# Reading a Nanobody Interface, Substitution by Substitution

The target is an XRE family transcriptional regulator from bacteria.

Target sequence: MNMKVFFRNLIQRCTMTVNDAVAKRIAKLLAEKNMTQYRLEQLSGIQHGHMQWIMSGKSKTVTLSTVMMIAHGFGMTVLEFLNDDSFLYENLDVE

Starting nanobody, the first template: EVQLVESGGGVVQPGGSLRLSCVASRIDFSDSLMAWYRQTPGNQRDWLATIDSDGNTSYADSVKGRFTVSRDNAKNTVYLQMNSLRPEDTALYYCRDFDDVYWGQGTLVTVSS

Predicted structure:
């Protein structure tokens, strides 16, 4: 086995984008709070098309201001929102 | 390697029902955060429903009251029960494991008008 191919495959299998982590956190919180994506859009002020891009993985990154708006929409501080294992550095491709 | 296999799609008349299945190939499936999406030609995949490890669920407004997501951890399977189907529900349906970056091939649902 070529070691470069092995490491590339391992990284790809274990590594998600920052956007993927945000989408996962949103999905988890919507389920826990029995809350619709529409309601989050209204509370956060994020446009529907932008939320669709985040949730579907079309974006690679998400701005801190957007994360702060999402956290506010859930009634959380940004620190509370980010307090999840999906944001651990070893789990993400932060390029 | 396919991690998720969707099935149960088909052709149904408006007002009809279908149940989709998604079998996952992960060891710790009971800890997973799973979702259903759908996609029409020329459009992005739209989120429909999420189910977490505790069985909590959330739905998009367009399907709330008509679609129900559920899971069977013993079978590594997530279901989407679709009732009161409409022509606009015609799409490729995908399940998603939020710990995975890959999409499967999906299962086609056609609601004939």
């Amino acid at each position: 086995m070529n070691m470069k191919v092995f490491f590339r495959n391992l990284i790809q299998r274990c590594t998600m984008t920052v956007n993927d982590a945000v989408a996962k956190r949103i999905a988890k919180l919507l389920a826990e709070k029995n809350m619709t994506q529409y309601r989050l859009e209204q509370l956060s002020g994020i446009q529907h098309g932008h939320m669709q891009w985040i949730m579907s993985g079309k974006s690679k990154t998400v701005t801190l201001s957007t994360v702060m708006m999402i956290a506010h929409g859930f009634g959380m501080t940004v620190l509370e929102f980010l307090n999840d294992d999906s944001f651990l550095y070893e789990n993400l491709d932060v390029e | 390697e396919v991690q998720l296999v969707e099935s149960g799609g088909g052709v149904v008349q408006p007002g009809g029902s279908l149940r989709l299945s998604c079998v996952a190939s992960r060891i710790d499936f009971s800890d997973s955060l799973m979702a259903w999406y759908r996609q029409t030609p020329g459009n992005q995949r739209d989120w429909l429903a999420t189910i977490d490890s505790d069985g909590n669920t959330s739905y998009a407004d367009s399907v709330k009251g008509r679609f129900t997501v559920s899971r069977d951890n013993a079978k590594n399977t997530v279901y989407l029960q679709m009732n009161s189907l409409r022509p606009e529900d015609t799409a490729l349906y995908y399940c998603r494991d939020f710990d995975d970056v890959y999409w499967g091939q999906g299962t086609l649902v056609t609601v004939s008008s």

Every structure and every binding effect described here is computed, and none has been tested in the laboratory. Residues are numbered straight along each chain as shown.

## CDR1 and CDR2 over the target's helices

Candidate 1 carries L to E at position 33 and T to I at position 57. In the template, binder L33, in CDR1, lies against target helix residues K24, A27 and K28. Binder T57, in CDR2, only grazes target A31 and N34. L33E with T57I is predicted to weaken binding by a large margin, and the template stays. The model no longer places the binder with confidence, so no new contacts can be read. The old contacts don't explain the drop: an acid near two lysines might have been expected to help.

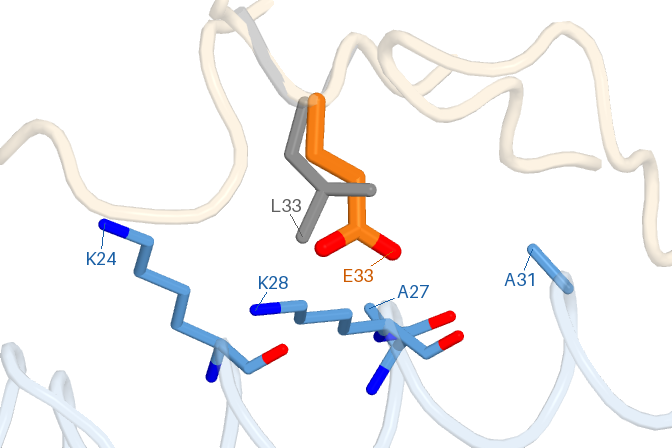
L33E laid onto the earlier design's pose, with the old side chain in gray, the new one in orange and target residues K24, A27, K28 and A31 in blue. Only one of the repeated predictions is pictured each time, with dashes for its possible hydrogen bonds; the text goes by what most predictions agree on, which may be fewer bonds.

Candidate 2 pairs S to V at position 58 with R to G at position 96. Binder S58, in CDR2, sits against target L30, and its side chain hydrogen-bonds to the backbone of M35. Binder R96, in CDR3, forms a salt bridge with target D20 and reaches the backbone of M55. Taken together, S58V and R96G appear to disfavor binding strongly in the prediction. The template is kept, and the variant's own contacts are too uncertain to describe. A likely contributor is that glycine has no charge to offer D20, though the pair is not separated.

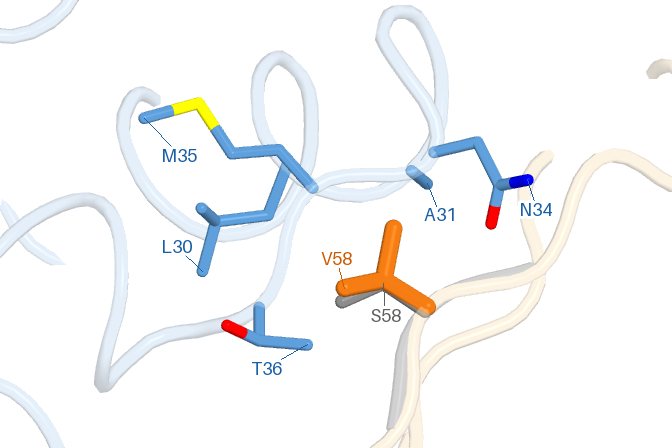
S58V laid onto the earlier design's pose, near target residues L30, A31, N34, M35 and T36.

Candidate 3 changes N to T at position 56 and Y to G at position 59, both in CDR2. Binder N56 rests on target A31, while binder Y59 makes only slight contact with T36 and Q37. If we introduce N56T and Y59G, what we will see in the model is much looser binding, so the template does not change. No dependable arrangement of the complex emerges. The modest contacts of the old residues do not account for so large a loss.

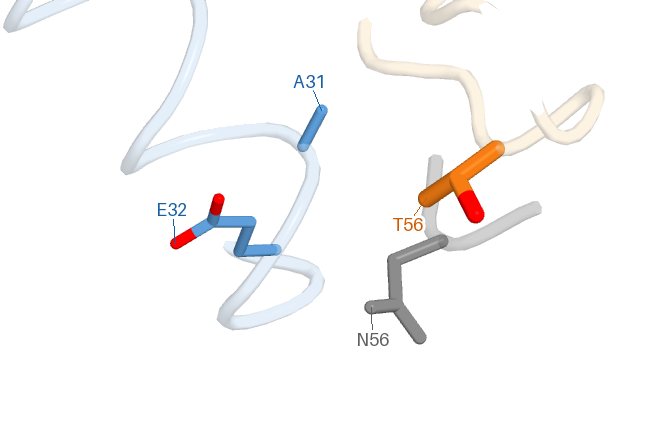
N56T, near target residues A31 and E32.

## CDR3 beside K24 and D20

Candidate 4 brings F to Y at position 98 and D to R at position 99. Binder F98 covers target K24 and A27, and its neighbor D99 forms a salt bridge with K24. For F98Y with D99R, the model expects binding to fall a long way, and the template remains in place. The predicted pose is lost along with it. One probable reason is charge: arginine at 99 would put a positive group where an acid had faced a lysine. The share owed to F98Y is unknown.

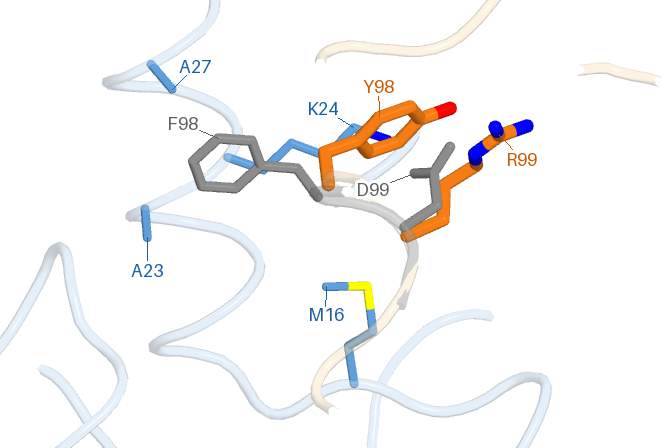
F98Y and D99R laid onto the earlier design's pose, near target residues M16, A23, K24 and A27.

Candidate 5 makes a broader change: L to Y at position 33, R to K at 96, D to F at 99 and Y to L at 102. Binder L33 covers K24, A27 and K28 of the target, R96 pairs with D20 and the backbone of M55, D99 pairs with K24, and Y102 lightly meets Q12. Once this variant is considered, predicted binding to the target is expected to decrease greatly relative to the running best, which is retained. Its new contacts cannot be trusted. Phenylalanine at 99 cannot pair with K24's charge, which may be part of the cause, but four substitutions arrive together.

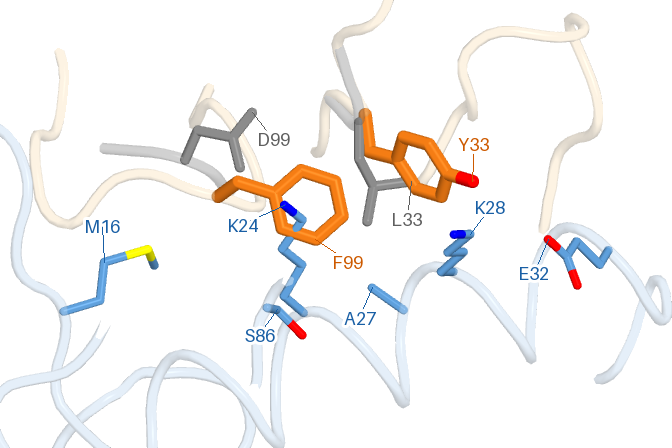
L33Y and D99F laid onto the earlier design's pose, near target residues M16, K24, A27, K28, E32 and S86.

Candidate 6 combines Y to Q at position 59, R to Q at 96 and D to I at 100. Binder Y59 just meets target T36 and Q37, R96 holds D20 and the backbone of M55, and D100 has no steady partner on the target. This set of substitutions is predicted to weaken binding severely, so the template carries on unchanged. The model offers no reliable interface for it. Glutamine is polar but uncharged, so losing the charge pairing with D20 is a plausible factor, not an isolated one.

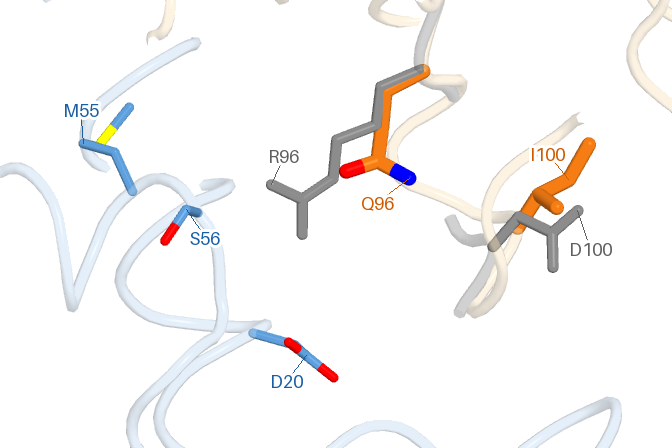
R96Q and D100I laid onto the earlier design's pose, near target residues D20, M55 and S56.

Candidate 7 has T to Q at position 57 and F to Q at position 98. Binder T57 skims target A31 and N34; binder F98 presses on K24 and A27. Taken as a pair, T57Q and F98Q appear in the model to disfavor binding heavily, and the template holds its place. Where the altered side chains settle is unclear. Glutamine probably suits the surface beside A27 poorly, since it swaps a nonpolar ring for a polar amide, but T57Q may also contribute.

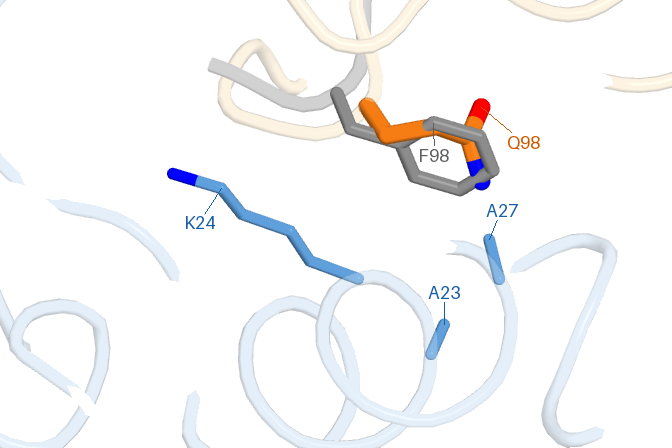
F98Q laid onto the earlier design's pose, near target residues A23, K24 and A27.

Candidate 8 again has F to Y at position 98, now beside D to A at position 99. The template still has F98 against target K24 and A27, and D99 in its salt bridge with K24. If we introduce F98Y and D99A, what we will see is far looser predicted binding, with the template left as it was. The complex again lacks a trustworthy pose. Alanine leaves K24 without its acidic partner, a reasonable explanation that this pairing cannot confirm.

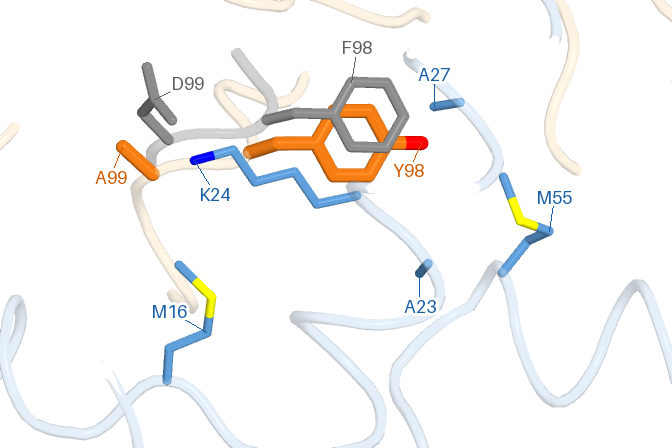
F98Y and D99A, near target residues M16, A23, K24, A27 and M55.

## All three loops around A27 and A31

Candidate 9 joins L to F at position 33 with N to Y at position 56. Binder L33 rests on target K24, A27 and K28, and binder N56 rests on A31. For L33F with N56Y, the model expects binding to fall steeply, and neither substitution enters the template. No clear set of new contacts survives. Both replacements are bulkier than the originals, so crowding against the helices is possible, but the contacts cannot show it.

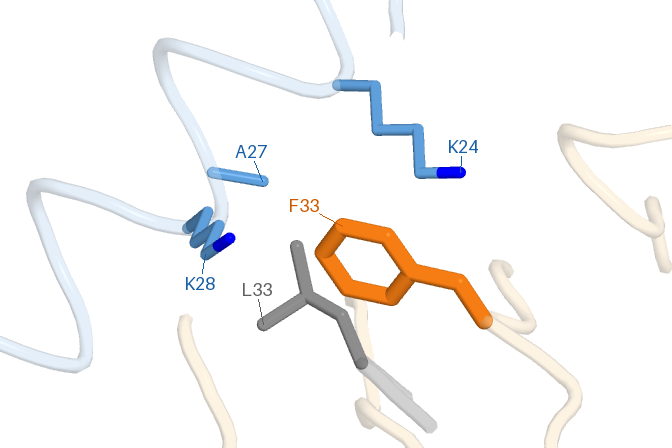
L33F, near target residues K24, A27 and K28.

Candidate 10 sets R to V at position 96 and F to N at position 98. Binder R96 bridges to target D20 and hydrogen-bonds to the backbone of M55, while F98 covers K24 and A27. Once this variant is considered, predicted binding is expected to decrease far below the running best, so the template persists. Its interface is not resolved. Valine cannot form a salt bridge with D20, which probably matters, although the polar asparagine at 98 may matter too.

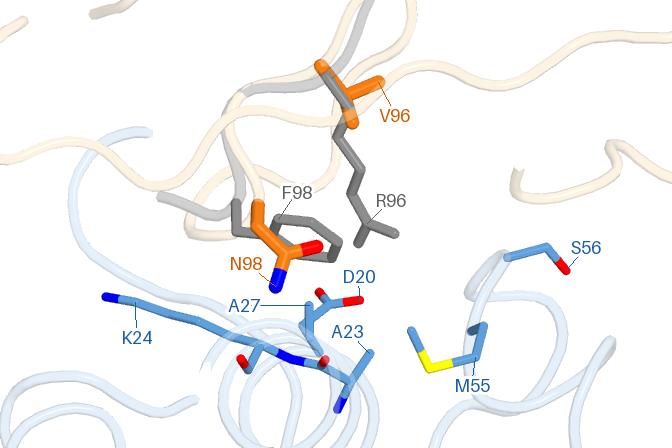
F98N and R96V laid onto the earlier design's pose, near target residues D20, A23, K24, A27, M55 and S56.

Candidate 11 has L to Q at position 33, T to Y at 50 and N to R at 56. Binder L33 touches K24, A27 and K28 of the target; T50, in CDR2, sits on A27; N56 sits on A31. The trio is predicted to weaken binding drastically, and the template is untouched. The model cannot settle on how this variant docks. Tyrosine is much larger than threonine and may be too big beside A27, but the other two substitutions could be equally responsible.

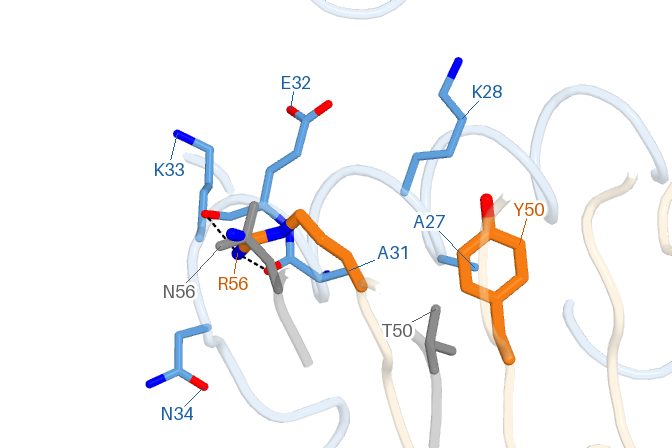
N56R and T50Y, near target residues A27, K28, A31, E32, K33 and N34.

## The CDR2 edge at L30 and A31

Candidate 12 changes T to I at position 57 and S to A at position 58. Binder T57 brushes target A31 and N34. Binder S58 sits on L30, with a side-chain hydrogen bond to the backbone of M35. Taken as a pair, T57I and S58A appear to favor binding in the prediction, and both join the template. I57 keeps the same light contacts, while A58 gives up the hydrogen bond and meets both L30 and A31. Binder W47 now touches L30, and D61 hydrogen-bonds to T36. Small, nonpolar alanine probably suits this greasy patch, though the pair is not split.

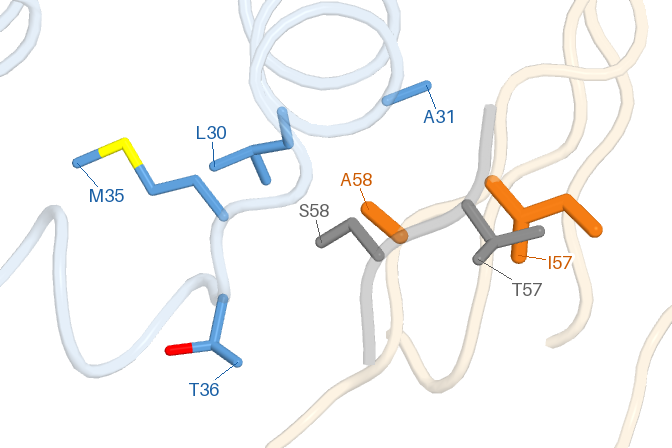
S58A and T57I, near target residues L30, A31, M35 and T36.

Candidate 13 tries N to K at position 56 and V to G at position 101. In the updated template, binder N56 meets target A31 and E32, and binder V101, in CDR3, meets T15 and M16. If we introduce N56K and V101G, what we will see is looser predicted binding, a plain loss rather than a collapse, so neither is carried forward. K56 keeps A31 only, and G101 has slighter contact with T15 and M16. Binder D28 reaches target K4, D100's backbone hydrogen-bonds to T15, and D52 no longer crowds E32. Glycine's missing side chain may explain part of the loss.

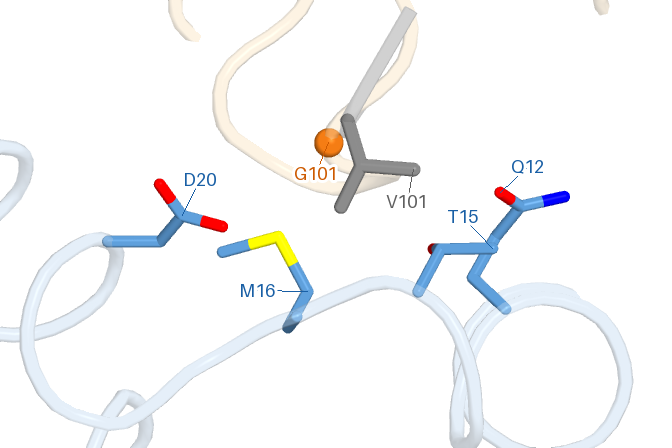
V101G, near target residues Q12, T15, M16 and D20.

Candidate 14 brings D to T at position 52, N to K at 56 and F to M at 98. Binder D52, in CDR2, lies near target E32, acid beside acid. N56 contacts A31 and E32, and F98 covers A23, K24 and A27. For this trio, the model expects binding to rise, and all three substitutions enter the template. T52 grazes A31, K56 rests on A31, and M98 stays on K24 and A27. Binder Q44 gains S56, while D61 loses T36 and R96 loses the backbone of M55. Relief of the repulsion at E32 is a likely help, but no single substitution can claim the gain.

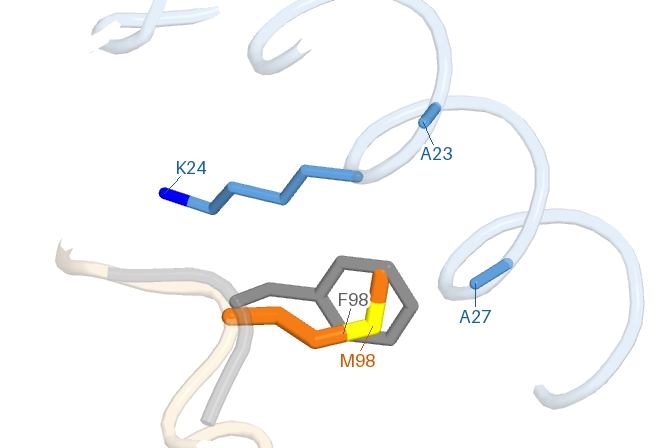
F98M, near target residues A23, K24 and A27.

## From the helix at A27 to the loop at T15

Candidate 15 combines T to Y at position 50 with R to K at position 96. Binder T50 lies on target A27, and R96 keeps its salt bridge with D20. Once this variant is considered, predicted binding is expected to decrease very substantially relative to the running best, and the template stands. The modeled interface loses its definition. Lysine retains the positive charge, so charge alone does not explain the result; tyrosine's bulk beside A27 may contribute.

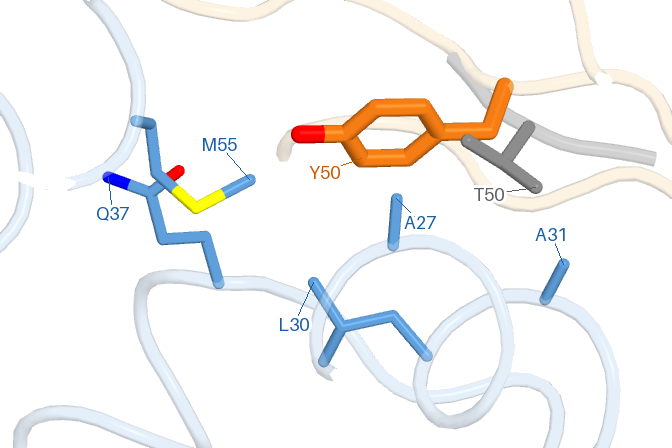
T50Y, near target residues A27, L30, A31, Q37 and M55.

Candidate 16 has T to I at position 52 and V to G at position 101. Binder T52 barely reaches target A31, while V101 lies against C14, T15 and M16. T52I with V101G is predicted to improve binding, and both are carried forward. I52 now covers K28 and A31. G101 has only light contact with T15 and M16, D100's backbone hydrogen-bonds to T15, and M98 lets go of A27. The wider nonpolar contact from isoleucine is the likeliest benefit, though the effect of glycine is not isolated.

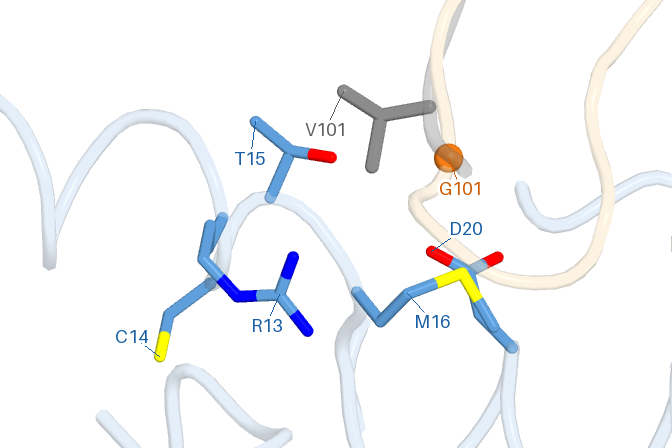
V101G, near target residues R13, C14, T15, M16 and D20.

Candidate 17 contains I to F at position 57, Y to A at 59, D to E at 97 and D to L at 100. Binder I57 grazes target A31, Y59 and D97 have no steady contact, and D100 offers T15 a backbone hydrogen bond. Taken as a set, these substitutions appear to favor binding in the model, and all four enter the template. L100 covers Q12 and C14 while its backbone still bonds to T15. F57 stays near A31, A59 lightly meets Q37, and E97 touches nothing steadily. Elsewhere, D46 forms a salt bridge with K58, W47's backbone bonds to Q52 and S56, and Q44 leaves S56. Leucine's nonpolar surface probably helps, but the set is not separated.

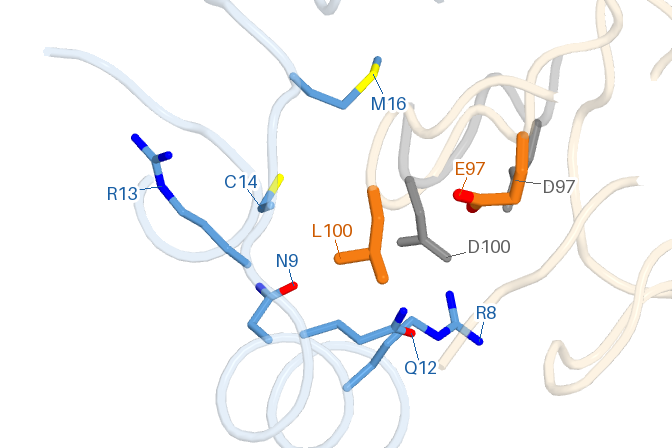
D100L and D97E, near target residues R8, N9, Q12, R13, C14 and M16.

Candidate 18 changes F to L at position 57, A to S at 59, L to S at 100 and G to E at 101. Binder F57 skims target A31, A59 skims Q37, L100 covers Q12 and C14 with backbone bonding to T15, and G101's backbone also bonds to T15. If we introduce these substitutions, what we will see is much looser predicted binding, and none is kept. The model gives no firm pose. Serine offers less nonpolar surface than leucine at 100, a possible reason among several.

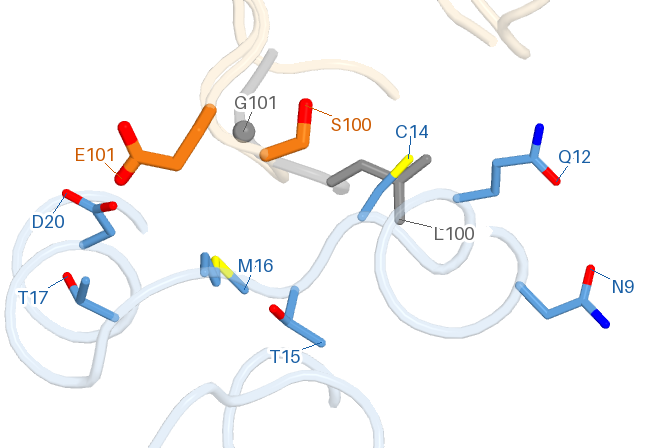
L100S and G101E, near target residues N9, Q12, C14, T15, M16, T17 and D20.

## The assembled interface

The overall best design is candidate 17, predicted to bind far better than the starting nanobody.

Final sequence: EVQLVESGGGVVQPGGSLRLSCVASRIDFSDSLMAWYRQTPGNQRDWLATIISDGKFAAADSVKGRFTVSRDNAKNTVYLQMNSLRPEDTALYYCREMDLGYWGQGTLVTVSS

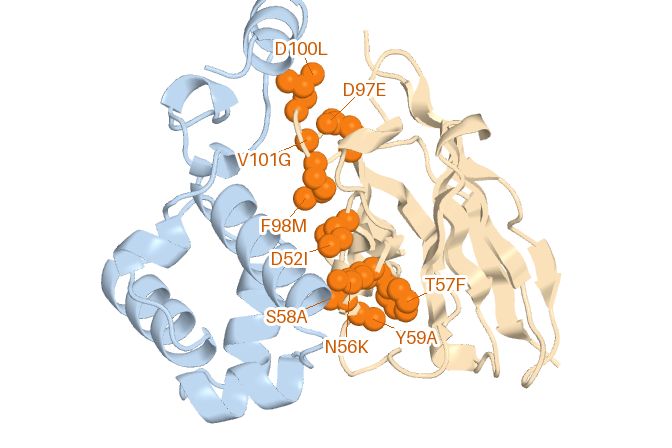
The whole final complex, with the target in pale blue, the binder in pale orange and the side chains that differ from the start as orange spheres.

## What this target wants from a binder

The predictions favor keeping charge pairs at the core of CDR3: binder R96 with target D20, and D99 with K24. Every replacement tried at either position came with a large predicted loss, including lysine at 96, though always alongside other substitutions.

Against the helices, they favor leucine at 33, where glutamate, tyrosine, phenylalanine and glutamine all appeared in failing combinations. Threonine at 50 is also worth keeping, since tyrosine there failed in both settings. At 98, nonpolar phenylalanine and methionine are supported, while tyrosine, glutamine and asparagine are not.

Around A31, the favored choices are isoleucine at 52, clear of E32's charge, and small alanine at 58, where valine fared badly alongside R96G. Lysine at 56 and glycine at 101 each appear in both a losing and a winning combination, so their value seems to depend on context.

Near Q12, C14 and T15, leucine at 100 is favored. Isoleucine there failed in other company, so a nonpolar side chain is no guarantee. Positions 57, 59 and 97 touch the target little, and the evidence on them is weak.

What to avoid, on these predictions, is removing the partners of D20 and K24, placing bulk beside A27, or setting an acid near E32.